The target is a protein from Vibrio breoganii that contains an antitoxin Xre/MbcA/ParS-like toxin-binding domain; the sequence shown may be just one domain of it.

Target sequence: MRSIGDITPVQAQVSLKVSLNIFEKWQLTDTEKLNLLGLDSVSDLGLMVAGLVMVREDVLTRVSYVLQVHRHLRSLFSEDASVYGWVKKPNDHPLFRGRTAVEYIGVGGVDRLARVVSVLRSYVDAQPAVTFVG

The starting design is a helical minibinder of 77 residues: SPDEYLSSLSVAPRVRQVFARYVRLSEKGKFTDELEDELKRLLAELDPESRERFKEAARAFLSQNPEKFKRLAAIID

This is the structural model for those sequences.
Amino acid sequence: MRSIGDITPVQAQVSLKVSLNIFEKWQLTDTEKLNLLGLDSVSDLGLMVAGLVMVREDVLTRVSYVLQVHRHLRSLFSEDASVYGWVKKPNDHPLFRGRTAVEYIGVGGVDRLARVVSVLRSYVDAQPAVTFVG
Amino acid sequence: SPDEYLSSLSVAPRVRQVFARYVRLSEKGKFTDELEDELKRLLAELDPESRERFKEAARAFLSQNPEKFKRLAAIID
């Protein structure tokens, strides 16, 4: 994974837009989108998307984690409904304790988002090798 | 002069900064004549190509909520 410091302004803007497409498929509310990105207002987000304001480094860090969540979900599930539905599904894992991943992250710091990535990575690492079918 | 040249190179960042401040005021239903005047001045100081690129991006953003940004959109026009 590329360091945040190596990303051009255009690459940062594109990465943010990709995150937002994922959020739409996760069916997040505006409040949930802002919370995941650590932003205070829809207008601040819109300004970054339009290239009228630079994407902040703290936002890019969260974008990177969102992209990792999506990548892990793609590795774990073959069906789009499972991939895009996971973050809103109540989850009994000890980290979530019946909450959805989105609820667990809440207005918390970037560390909660990083913990969600870690849970999903552990599932990916536990998968048997895929060597068949066809 | 070198100071005038260096000042002109920094206009585009200042236009963005002032625009963003005005957007935040507009979200609260507020405006100030000072920000409006500064934005108009900074837009006039941009070279024509940079001005039009900024206005294009600004119009796209402002059109997402035209009622909230009616005053700011008029400045950008």

The site is a short stretch of the target, with Ser43, Asp44, Gly46, Leu47 and Ala50 in helix and Ser41, Gly51, Leu52 and Val53 in loops. The binder faces it with its first and third helices.

All structures here are predicted, and every outcome comes from scoring the modelled interface rather than from measurement. Each variant makes one change to the binder and is compared with the reference, the best design up to that point, which at first is the starting design.

## Variant 1: Glu27→Gln

Changing Glu27→Gln in the first helix sends computed binding sharply down. Glu27 lies against target Ser43 and hydrogen-bonds to it, whereas the variant cannot be placed on the target with confidence. Glutamine has nearly the same shape but no charge, which suggests that the serine favors a carboxylate partner.

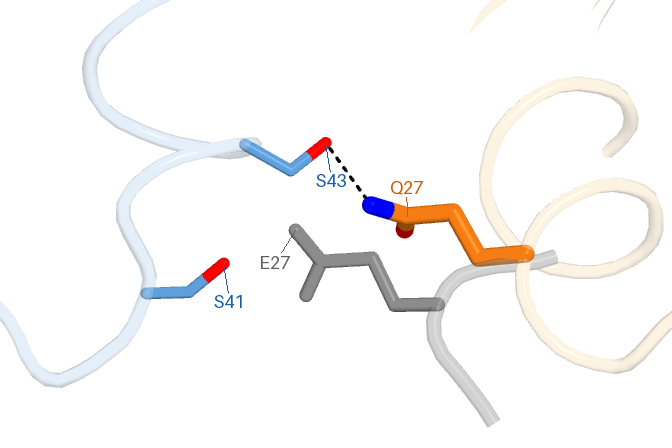
Glu27→Gln near target Ser41 and Ser43, with the old side chain in gray, the new one in orange and target residues in blue. Each close-up shows one of several predicted models, with close polar atoms joined by dashes; the text counts only contacts that most of the models share.

## Variant 2: Ala58→Tyr

With Ala58→Tyr in the third helix, the design is predicted to bind far worse. The alanine only grazes target Leu52, and with tyrosine the model finds no dependable arrangement of the complex. A large ring may simply not fit so close to the leucine.

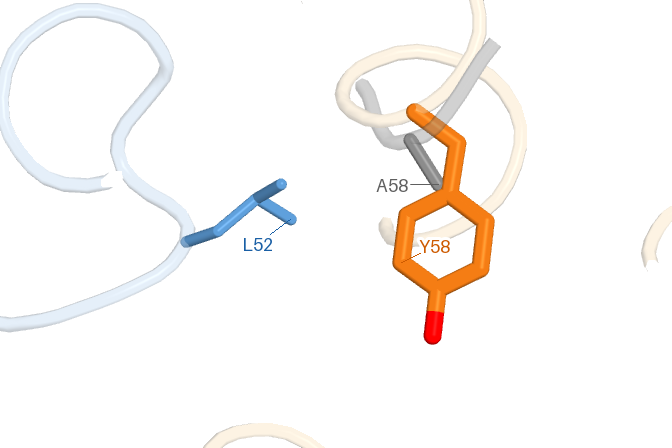
Ala58→Tyr beside target Leu52.

## Variant 3: Phe19→Val

The modelled interface deteriorates with Phe19→Val. From the first helix, Phe19 rests against target Leu47 and Leu52; the variant's position on the target is uncertain. Valine is also hydrophobic, but is probably too short to span these leucines.

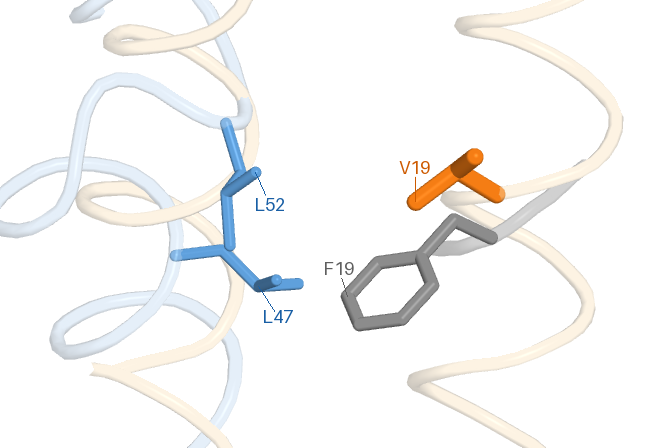
Phe19→Val with target Leu47 and Leu52, the variant superimposed on the earlier design's pose.

## Variant 4: Phe61→Tyr

Phe61→Tyr is much less likely to bind, by the model. Phe61 reaches from the third helix to cover target Ser43, Gly46, Leu47 and Leu52, while the tyrosine variant has no reliable docking. The only addition is a hydroxyl, so the ring seems to occupy a snug space with little tolerance for extra bulk or polarity.

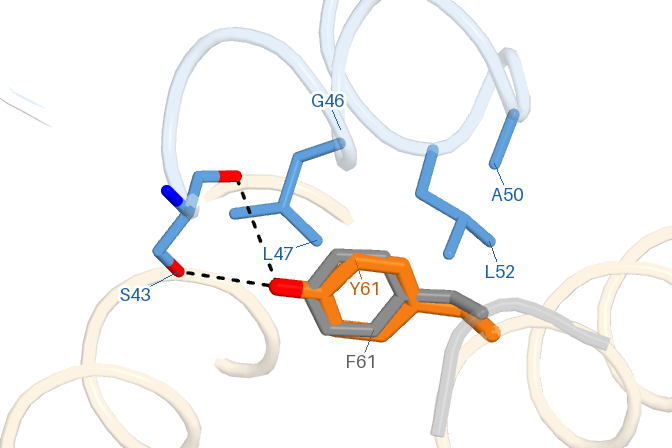
Phe61→Tyr among target Ser43, Gly46, Leu47, Ala50 and Leu52.

## Variant 5: Arg16→Glu

Computed binding goes down with Arg16→Glu in the first helix. Arg16 leans against target Leu52, and after the change the placement of the binder is in doubt. Glutamate is shorter and opposite in charge; either could matter, although the arginine has no salt bridge with the target to lose.

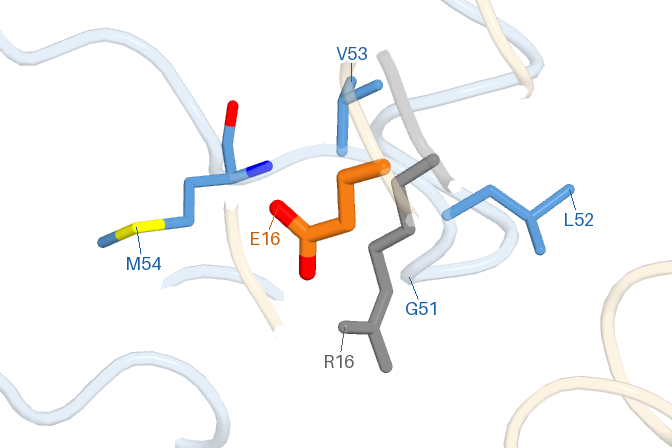
Arg16→Glu near target Gly51, Leu52, Val53 and Met54.

## Variant 6: Ala20→Gly

The Ala20→Gly variant is inferior by the score. Ala20 makes only glancing contact with target Leu47 and Val53, yet without its methyl group the complex is no longer confidently modelled. Glycine tends to destabilize helices, so a looser first helix may matter as much as the lost contact.

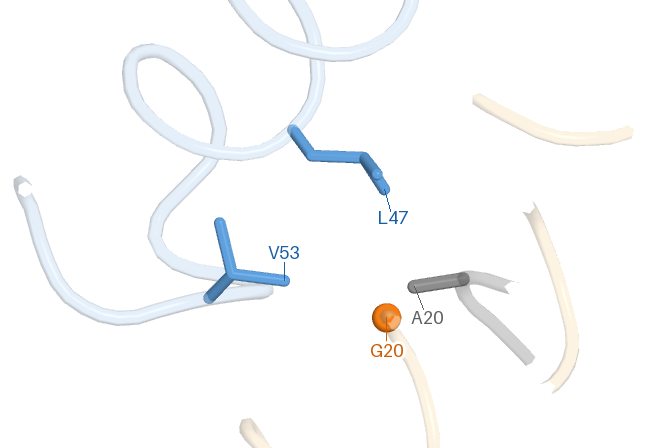
Ala20→Gly facing target Leu47 and Val53.

## Variant 7: Val23→Thr

Val23→Thr, also in the first helix, is predicted to bind worse. Valine sits firmly against target Leu47, whereas threonine only brushes it. The two are similar in shape, but threonine has a hydroxyl in place of a methyl, which likely makes it a poorer neighbor for leucine.

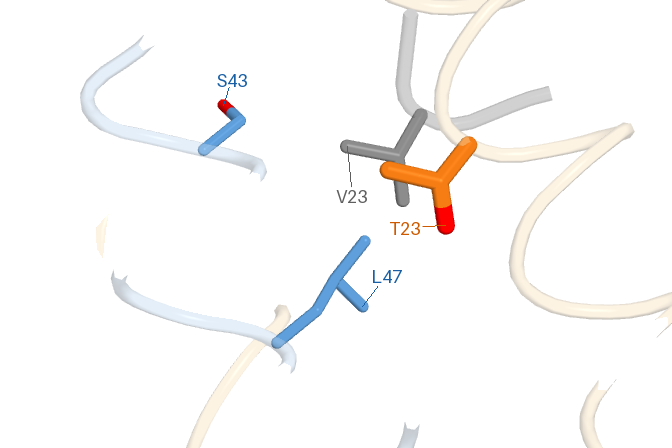
Val23→Thr near target Ser43 and Leu47.

## Variant 8: Arg16→Lys

With Arg16→Lys, the modelled interface improves. Lysine keeps the arginine's contact with target Leu52 and adds a hydrogen bond to the backbone of target Gly51. Its carbon chain can lie along the leucine while its amino group donates to a backbone carbonyl, something glutamate cannot do. That added bond plausibly explains the gain, and this variant becomes the reference.

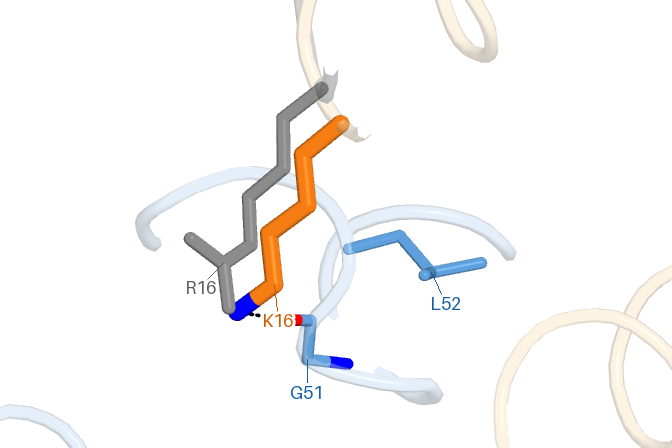
Arg16→Lys with target Gly51 and Leu52.

## Variant 9: Ala57→Val

Ala57→Val in the third helix leaves computed binding about level. Valine retains the alanine's contact with target Leu52 and also reaches target Ala50, but binder Phe61 loses its contact with target Ser43. The gain and loss may cancel, so a new contact need not mean a better interface. The reference keeps alanine.

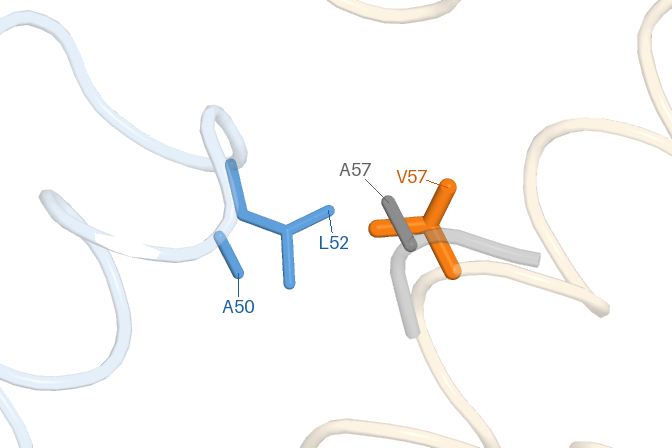
Ala57→Val next to target Ala50 and Leu52.

## Variant 10: Glu27→Asp

Glu27→Asp is more likely to bind, by the model. Aspartate preserves the hydrogen bond to target Ser43, though it no longer lies against the serine as glutamate does. The contacts alone do not explain the gain; perhaps a shorter side chain presents the same carboxylate with less flexibility to give up. The reference now carries both Lys16 and Asp27.

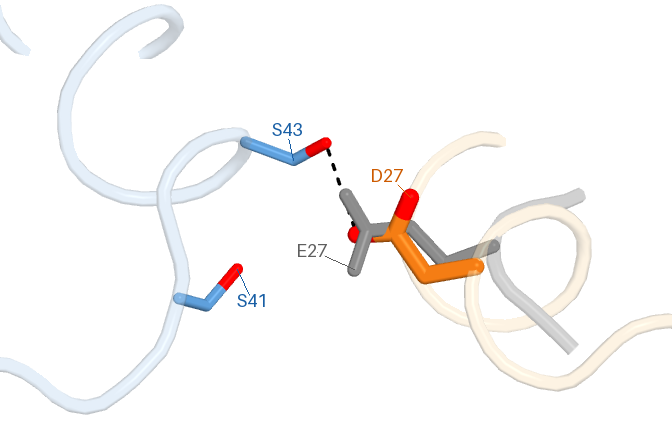
Glu27→Asp near target Ser41 and Ser43.

## Variant 11: Arg53→Phe

Computed binding falls when the binder's third helix carries Arg53→Phe. Neither side chain makes consistent contact with the target, so the interface offers no direct explanation. Replacing a charged residue with an aromatic one may affect the binder's own structure.

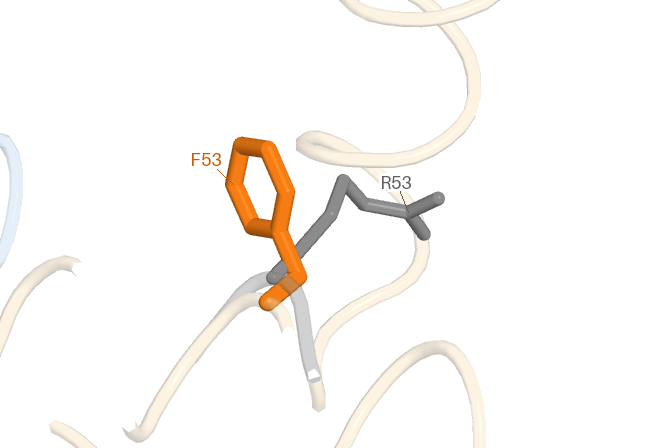
Arg53→Phe, with no target residue close enough to be drawn.

## Variant 12: Ala60→Val

The modelled interface deteriorates badly with Ala60→Val. Ala60 has no lasting contact with the target, yet the variant cannot be docked reliably, so lost contacts at this position do not account for the result. Valine is bulkier and less suited to a helix, and might disturb the third helix right beside binder Phe61.

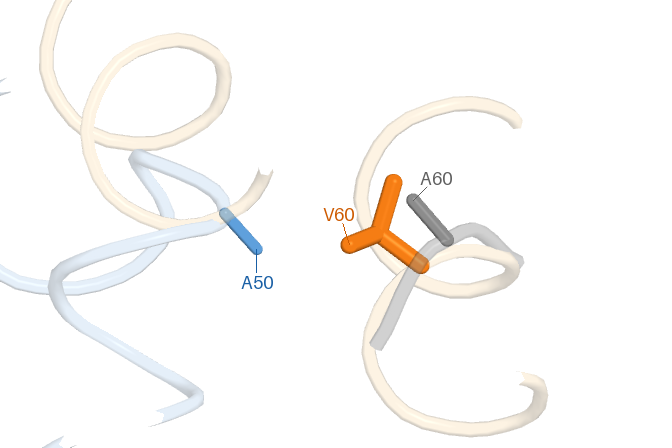
Ala60→Val near target Ala50, the variant superimposed on the earlier design's pose.

## Variant 13: Arg24→Tyr

Arg24→Tyr is far inferior by the score. Arg24 extends from the first helix to form a salt bridge with target Asp44, while tyrosine makes no consistent contact with the target. A neutral ring cannot replace that charge pairing, and its loss is the likely cause.

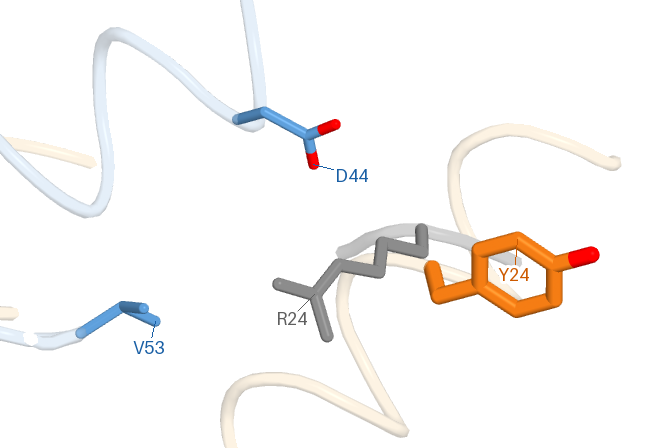
Arg24→Tyr near target Asp44 and Val53.

## Variant 14: Phe19→Gly

For Phe19→Gly, predicted binding is far worse. The contacts with target Leu47 and Leu52 vanish along with the ring, and binder Lys16 also loses both its hydrogen bond to target Gly51 and its contact with Leu52. Phe19 thus appears to help hold the neighboring part of the first helix against the target loop.

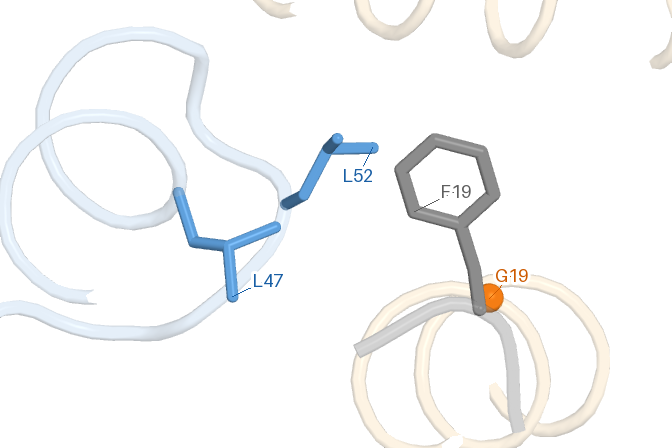
Phe19→Gly opposite target Leu47 and Leu52.

## Variant 15: Phe19→Lys

Phe19→Lys makes the design much less likely to bind, by the model. Phenylalanine's contacts with target Leu47 and Leu52 give way to an uncertain complex. Lysine has length, but it is narrow and would bring a charge between the leucines. Together with valine and glycine, this suggests that the position needs both bulk and a nonpolar surface.

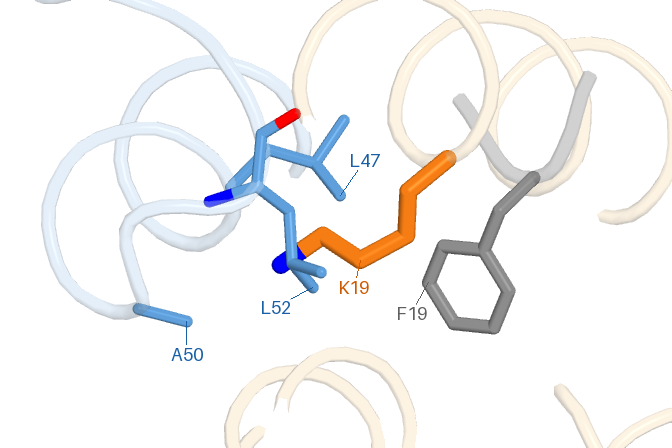
Phe19→Lys with target Leu47, Ala50 and Leu52, the variant superimposed on the earlier design's pose.

## Variant 16: Pro13→Asn

The score is essentially unchanged by Pro13→Asn in the first helix. Neither proline nor asparagine engages the target in a sustained way, which fits a position outside the interface. The change is not carried forward.

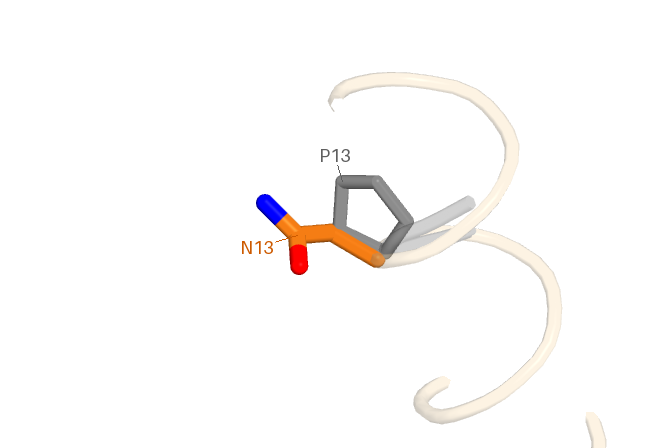
Pro13→Asn, with no target residue near enough to be shown.

## Variant 17: Asp27→Tyr

Computed binding drops steeply with Asp27→Tyr. Aspartate hydrogen-bonds to target Ser43, whereas the tyrosine variant has no trustworthy placement. Tyrosine can form hydrogen bonds too, but it is uncharged, and its hydroxyl sits at the far end of a rigid ring that probably overshoots the serine.

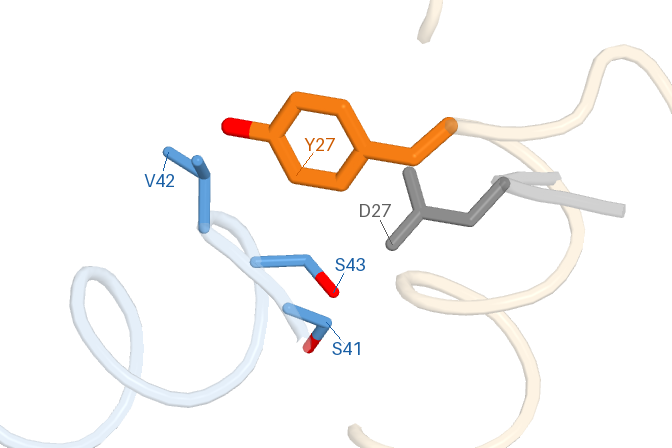
Asp27→Tyr near target Ser41, Val42 and Ser43.

## Variant 18: Asp27→Gln

The Asp27→Gln variant is predicted to bind much worse. The reference has its hydrogen bond to target Ser43, but with glutamine the model is again unsure where the binder sits. Since glutamine fares poorly against both glutamate and aspartate, the carboxylate seems to matter more than side-chain length.

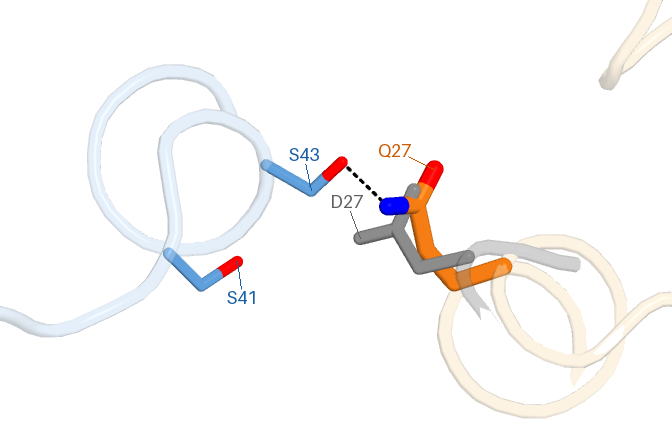
Asp27→Gln beside target Ser41 and Ser43.

## Variant 19: Phe61→Met

With Phe61→Met, the modelled interface deteriorates severely. The ring's broad contact with target Ser43, Gly46, Leu47 and Leu52 is replaced by a complex too uncertain to interpret. Methionine is hydrophobic, but slender and flexible. Taken with tyrosine, it suggests a preference for a flat, fully nonpolar ring.

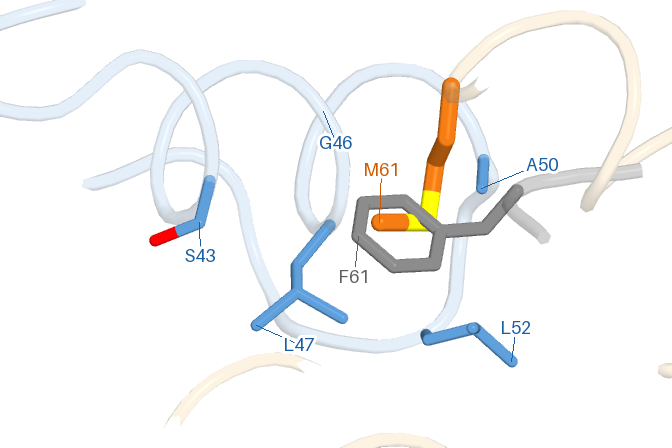
Phe61→Met among target Ser43, Gly46, Leu47, Ala50 and Leu52.

## The final design

The best design overall carries Arg16→Lys and Glu27→Asp, each of which raises computed binding at the step where it is introduced. It is predicted to bind far better than the starting design, and its interface is modelled with confidence.

Final sequence: SPDEYLSSLSVAPRVKQVFARYVRLSDKGKFTDELEDELKRLLAELDPESRERFKEAARAFLSQNPEKFKRLAAIID

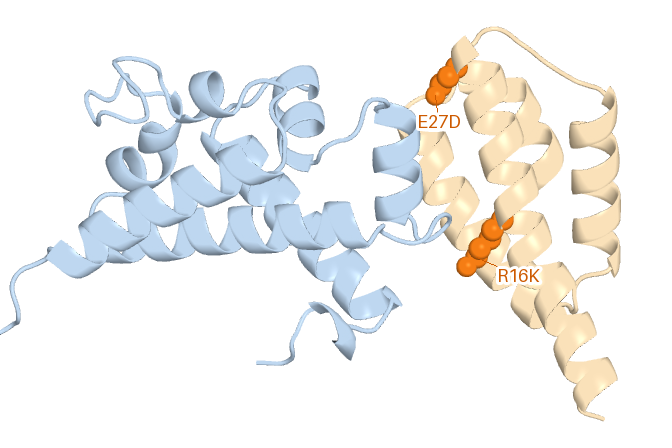
The whole final complex, with the target in pale blue, the binder in pale orange and the side chains that differ from the start as orange spheres.

## What this target wants from a binder

The predictions favor a nonpolar center built around target Leu47 and Leu52. Binder Phe19 and Phe61 touch both leucines, and phenylalanine is preferred to every alternative tried at either position. Val23 adds a nonpolar contact with Leu47, while Phe54 and Ala57 meet Leu52. Valine is tolerated at binder position 57 without benefit, and Phe54 is never varied, so its importance is untested.

Around that center, the predictions favor charged side chains on the first helix, each matched to a partner: lysine at 16 for the backbone of target Gly51, arginine at 24 for target Asp44, and a carboxylate at 27 for target Ser43, with aspartate ahead of glutamate.

By the model, a binder should avoid shrinking the central phenylalanines, adding polar groups at 19, 23 or 61, reversing the charge at 16, or removing it at 24 or 27. Positions with little or no target contact also call for care: alanine is favored over glycine at 20, tyrosine at 58 and valine at 60, and arginine over phenylalanine at 53.